# Designing a minibinder against CMP deaminase

The target is CMP deaminase from Candidatus Saccharibacteria.

Target sequence: MLTRAEFAQTGQSPDVIDIAMIAAFKVALQSKDPSSQTGAVILGQTGDIIGVGFNGTPRGVKDTKPRRTDRETKLRFYEHAERRAIAQAARLGQATWRACLVSPWVGCTECDRMIIESGIRHVVRFPVVYGDDHWGESIRFGDELMREAGVTVYEDTFDHLSLPPLRRGGKSWVPGEQ

Starting binder sequence: MKKKKFIHPPMPYIYESDDAEDKDKYVIMIVEPYLDEDGKIKADVLFEVVDKLEDSKEVLGAIAEALKKLREKR

Predicted complex (target, then binder):
């Protein structure tokens, strides 16, 4: 994992990253997931926004209450914010080669495989807790894939930002609260 | 005197609406970053659903209107 200073040396602007994280939280607020809201913003090589996504049904698939209320059903209909953001960039003809993906939560093994295959070079996220976390094993394995592929990962709690609460584990989560 | 300091131009992004009933609708997202009175980075963010955008003139007009709405809420 890189420090903020080390990440800046990769050519990524820390200020633009901060702006993108704020946007990712605002995108995440659009999610209707009763369990967890997350969002992703992809920055192109020039620092422009080229993709956004929040966890939800694929575009054009109805996000109805029955489909999101039952956990087993929801997991069959819901797509992850990372993959939706990558697909959104592709739909608009935006190159993800050497792009930067910014999200509070990244990433299960499936998302990390797509991040790698899309040519994304940098990932920015909140620190992951690997212990007894429901997602811990999937995230740990995905981290190994990203390391092997040369995807840089920058983790930060972003205490210098004012970020809105998001749903996490069915509860309101406010970044920076203990 | 502490004021908002705008530190980056507004960042518009336009994408197709995710809503299944909104076949020909778009979302205009505008992010306008600034420094608050304590020097912390913040951003105003607006999402505006618009009907179909057929040419660059309509796109520019929609962005301008969305930015106006964003700034009116300050």

Nothing here was measured: both the structures and the outcomes are computed predictions.

## The binder's third strand and tail

Is mutating binder Ile41 to Lys and Arg74 to Asn positive, negative or neutral for affinity?

Strongly positive, by prediction, and both mutations enter the running best. Ile41 rested against target Leu161. Lys41 keeps that contact, forms salt bridges with target Asp15 and Asp18, and pairs its backbone with target His160 and Ser162. Matching those acids probably outweighs the like charge of nearby target Arg4. Position 74 has no lasting target contact in either form, though this trial cannot separate the two mutations.

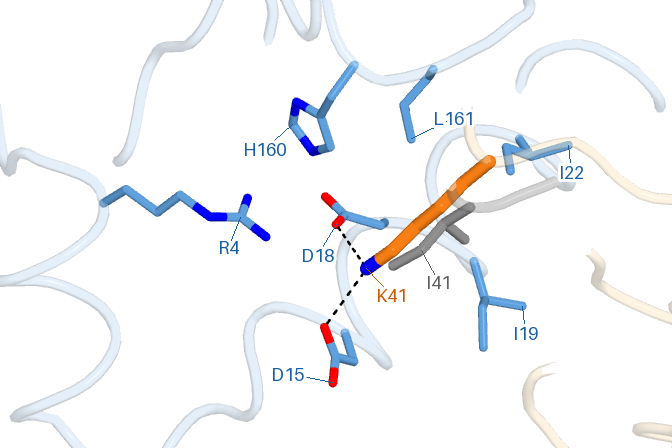
Ile41 to Lys near target Arg4, Asp15, Asp18 and Leu161, with the old side chain gray, the new one orange and target residues blue. Each close-up shows one of several predicted models, with close polar atoms joined by dashes; the description keeps to bonds found in a majority of the models.

## The first strand, its loop and the third strand

Would binder Tyr13 to Phe with Tyr15 to Asn improve on the running best?

No, the prediction is a setback. Phe13 still lies against target residues 49 to 52, Gln88 and Leu92, but loses tyrosine's hydrogen bonds to Gln88 and the backbone of Ile50 and Gly51. Asn15 hydrogen-bonds to target Arg59 and Gln88 but gives up contact with Val52. Either loss could be responsible.

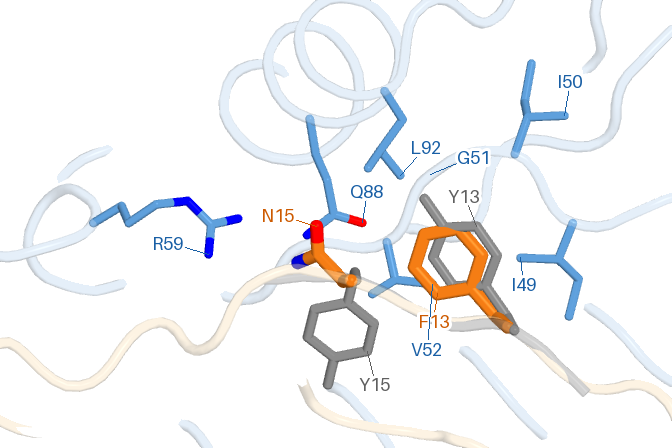
Tyr13 to Phe and Tyr15 to Asn, with target Ile50, Gly51, Val52, Arg59 and Gln88.

What does binder Asp18 to Gln do to binding?

It impairs predicted binding. Asp18 forms salt bridges with target Arg59 and Arg84, and its backbone bonds to target Gly60. Neutral Gln18 trades these for other contacts, including hydrogen bonds to the backbone of target Val52 and Phe54. Between these arginines, a negative charge seems worth more.

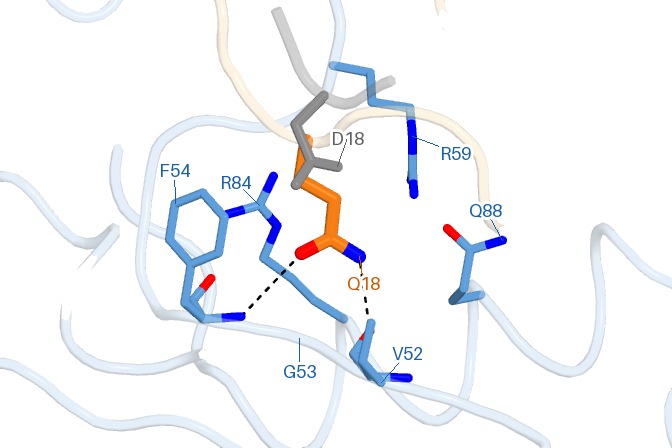
Asp18 to Gln, with target Val52, Phe54, Arg59 and Arg84.

Would binder Glu16 to Lys with Phe47 to Tyr compromise the hold on the target?

Yes, severely, according to the prediction. Glu16 formed a salt bridge with target Arg91 and touched Arg59, while Phe47 lay against target Lys26, Val27 and Gln30. The variant cannot be placed on the target with confidence, so its contacts are unknown. Repulsion between lysine and the arginines is plausible, but unproven.

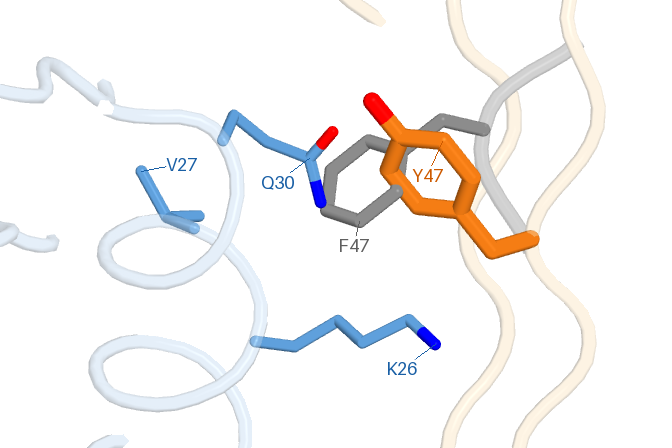
Phe47 to Tyr, with target Lys26, Val27 and Gln30.

With Ala20 to Gly and Ala43 to Val, does the binder hold on any differently?

Yes, it is predicted to lose much of its hold. Gly20 drops alanine's contact with target Gly60, and binder Asp18 loses its backbone bond to that residue. Ala43 only grazed the target, whereas Val43 presses against target Ile19 and Ile22. A looser loop or crowding at position 43 could explain the result.

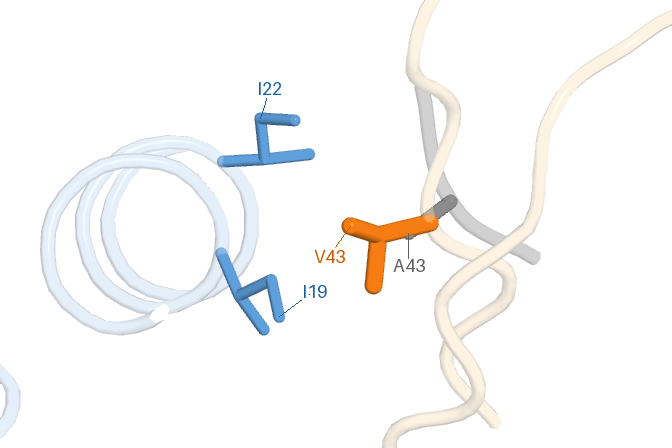
Ala43 to Val, with target Ile19 and Ile22.

How does binder Tyr13 to Asn with Ala20 to Leu rate for affinity?

Negative, most likely, as modelled. Asn13 reaches only target Ile49, abandoning the broad surface that tyrosine covered and hydrogen-bonded to. Leu20 touches target Lys62 as well as Gly60, but binder Asp18 again loses its backbone bond. The missing ring is a likely cause, though leucine may contribute.

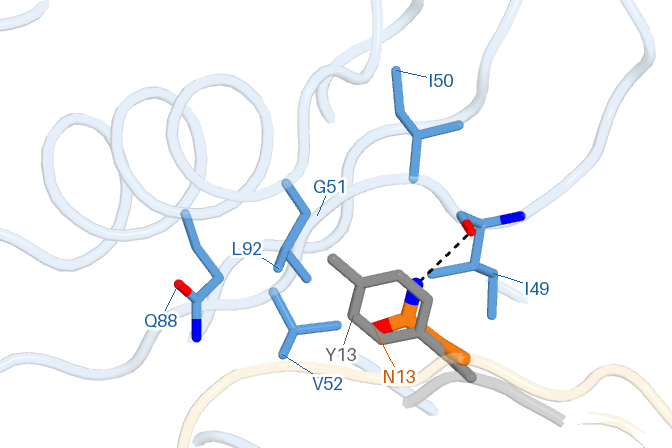
Tyr13 to Asn, with target residues 49 to 52, Gln88 and Leu92.

## Around binder position 41

Would swapping in binder Glu21 to Ile and Lys41 to Phe give a better design?

No, a large setback is predicted. Glu21 only brushed target Lys62, and Ile21 makes no lasting contact. Phe41 lies against target Asp18, Ile19, Ile22 and Leu161, but loses lysine's salt bridges and backbone pairing. Extra hydrophobic contact appears to be a poor substitute.

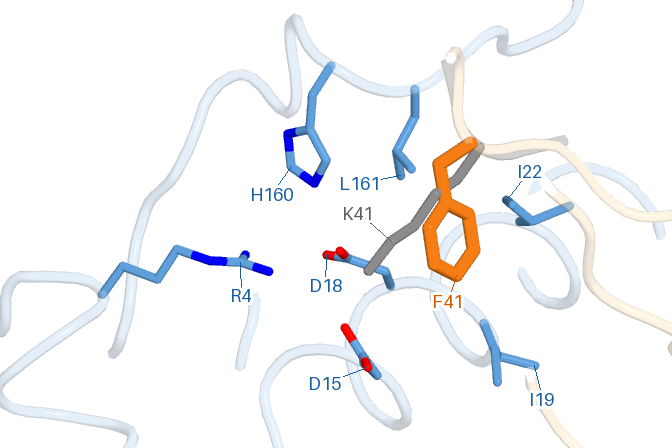
Lys41 to Phe, with target Asp15, Asp18, Ile19, Ile22 and Leu161.

What is the binding outcome of binder Lys41 to Glu with Phe47 to Tyr?

Predicted binding is badly impaired. Glu41 preserves the backbone pairing but sets a negative charge beside target Asp15 and Asp18, probably turning attraction into repulsion. Tyr47 hydrogen-bonds to target Gln30 but leaves Lys26 and Val27, so it may share the blame.

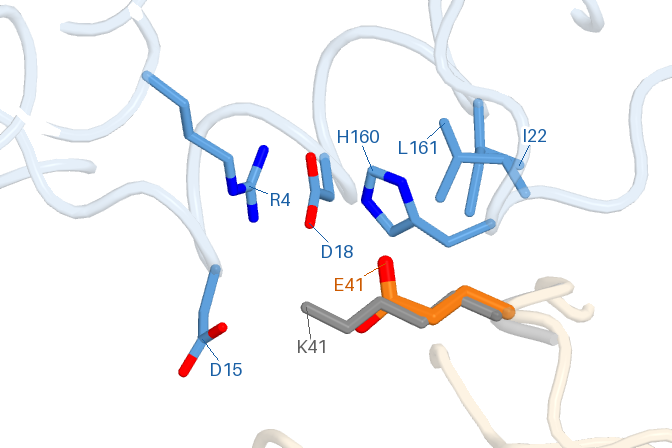
Lys41 to Glu, with target Arg4, Asp15, Asp18 and Leu161.

Are binder Lys40 to Ile and Lys41 to Asp likely to weaken the hold?

Yes, the computed hold is far weaker. Lys40 rested on target His160 and Leu161, whereas Ile40 hardly reaches the target. Asp41 loses the salt bridges and the backbone bond to His160, and faces the like charge of target Asp18. Each replacement of Lys41 has come with a partner mutation, but together these trials suggest that its positive charge matters.

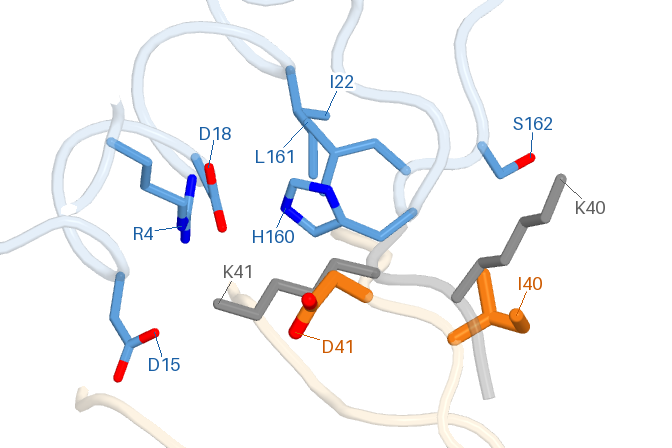
Lys40 to Ile and Lys41 to Asp, with target Asp15, Asp18, His160, Leu161 and Ser162.

## The face toward target Arg59

If we swap binder Asp18 to Glu, does the hold change?

Not really: the prediction is about the same, and Asp18 stays. Glu18 keeps the salt bridge with target Arg84 and the backbone bond to Gly60. It touches target Arg59 without a salt bridge and adds a hydrogen bond to Gln88. Since similarly sized glutamine fared worse, charge seems to matter more here than length.

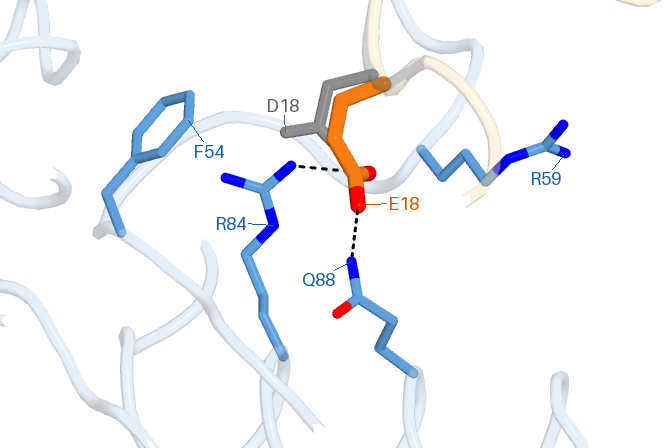
Asp18 to Glu, with target Arg59, Arg84 and Gln88.

Is binder Glu16 to Trp with Lys42 to Glu a gain, a loss or neither for affinity?

A large loss, as predicted. Trp16 lies against target Arg59 and Arg91 without glutamate's salt bridge, while Glu42 touches target Ser162 just as lysine did. Elsewhere, binder Asp18 loses its bond to target Gly60, and binder Phe47 leaves target Lys26. The bulky ring may shift the binder, though the charge reversal at 42 could also matter.

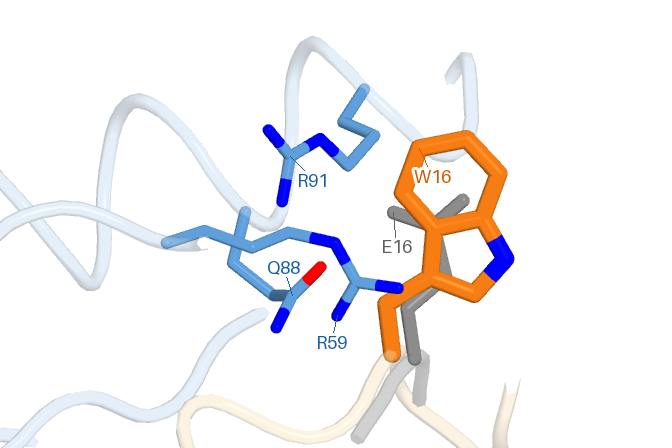
Glu16 to Trp, with target Arg59, Gln88 and Arg91.

Would the variant with binder Glu16 to Pro and Pro33 to Ala beat the running best?

Yes, it is a predicted improvement, and both mutations are carried forward. Pro16 gives up the contacts with target Arg59 and Arg91 and settles against Leu92. Ala33 touches target Ile19, as proline did, and binder Ala43 now meets target Ile22. The salt bridge at 16 therefore looks dispensable. Proline may suit the nonpolar leucine or stiffen the backbone, but neither mutation can be credited alone.

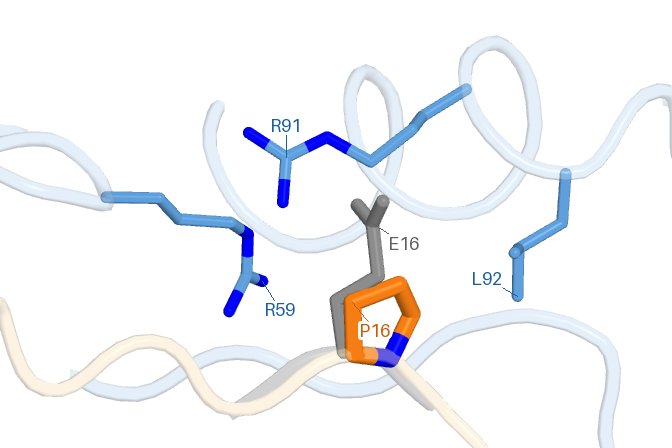
Glu16 to Pro, with target Arg59, Arg91 and Leu92.

How does binding respond to binder Lys23 to Leu?

Predicted binding improves, and Leu23 joins the running best. Lys23 only skimmed target Gly60. Leu23 nestles against target Arg59 and Gly60 and hydrogen-bonds to Arg59 through its backbone, while binder Asp18 gains a salt bridge with target Arg91. Replacing a positive charge with a nonpolar side chain probably lets the loop sit closer to this arginine-rich surface.

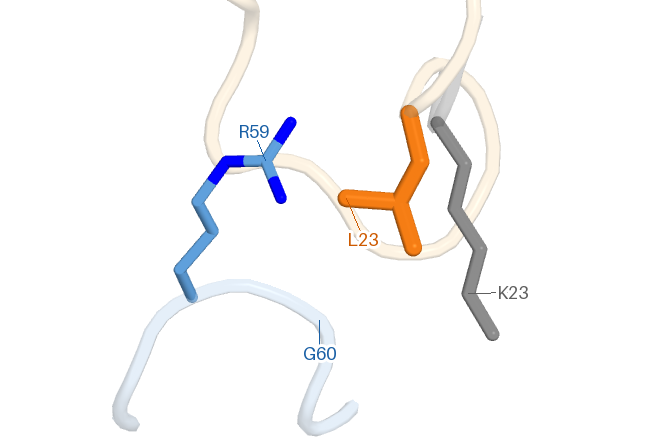
Lys23 to Leu, with target Arg59 and Gly60.

## Along the third strand

Would binder Ala43 to Val, on its own, compromise the hold?

Yes, the modelled hold weakens greatly. Ala43 touches target Ile22 and bonds through its backbone to target Lys26. Val43 adds contact with target Ile19 but lacks that bond. Binder Lys40 also leaves target His160 and Leu161, and binder Leu23 loses its bond to target Arg59. The branched side chain probably wedges the surfaces out of alignment, which would also fit the earlier trial with valine.

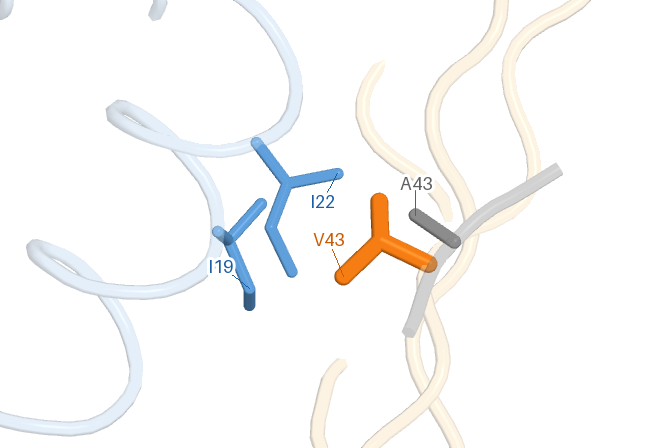
Ala43 to Val, with target Ile19 and Ile22.

With Lys40 to Ser and Lys42 to Arg, does the binder grip any differently?

Yes, its predicted grip loosens. Arg42 keeps the contact with target Ser162 and adds a hydrogen bond to it. Short Ser40, however, scarcely reaches the target where lysine lay along His160 and Leu161. That lost contact may outweigh the new bond.

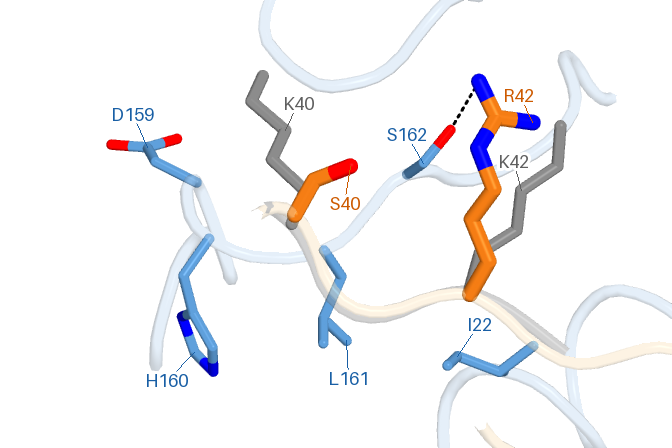
Lys40 to Ser and Lys42 to Arg, with target His160, Leu161 and Ser162.

## What the target asks of a binder

The best design overall carries Glu16 to Pro, Lys23 to Leu, Pro33 to Ala, Ile41 to Lys and Arg74 to Asn. It is predicted to bind far better than the starting design, and its interface is modelled with confidence.

Final binder sequence: MKKKKFIHPPMPYIYPSDDAEDLDKYVIMIVEAYLDEDGKKKADVLFEVVDKLEDSKEVLGAIAEALKKLREKN

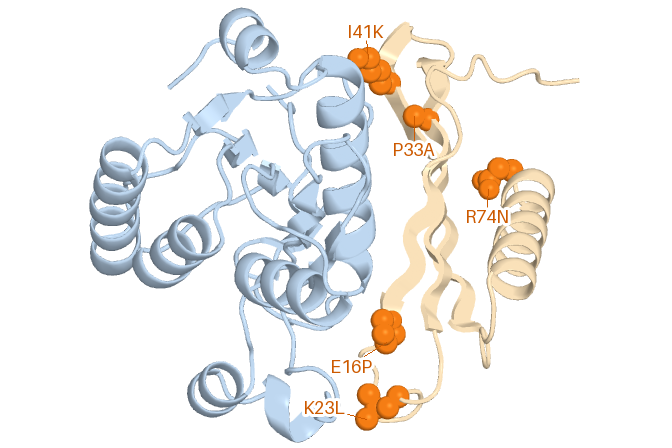
The final complex, with the target pale blue, the binder pale orange and the side chains that differ from the start as orange spheres.

The predictions favor matching charges at two sites: lysine at binder position 41 for target Asp15 and Asp18, and an acid at binder position 18 for target Arg59, Arg84 and Arg91. Near those arginines they favor leucine at 23 and, with Ala33, proline at 16. Alanine suits the apparently tight space at 43, against target Ile22.

On evidence from paired mutations, they also favor keeping binder Tyr13 and Tyr15 over the target's strand around Val52, Ala20 against target Gly60, Lys40 along target His160 and Leu161, and Phe47 against target Lys26 and Val27.

The clearest changes to avoid, by prediction, are glutamine at 18 and valine at 43. Acids or phenylalanine at 41, and lysine or tryptophan at 16, are also suspect. Several weaker designs gained a hydrogen bond or hydrophobic contact, so each new contact should be weighed against those it displaces.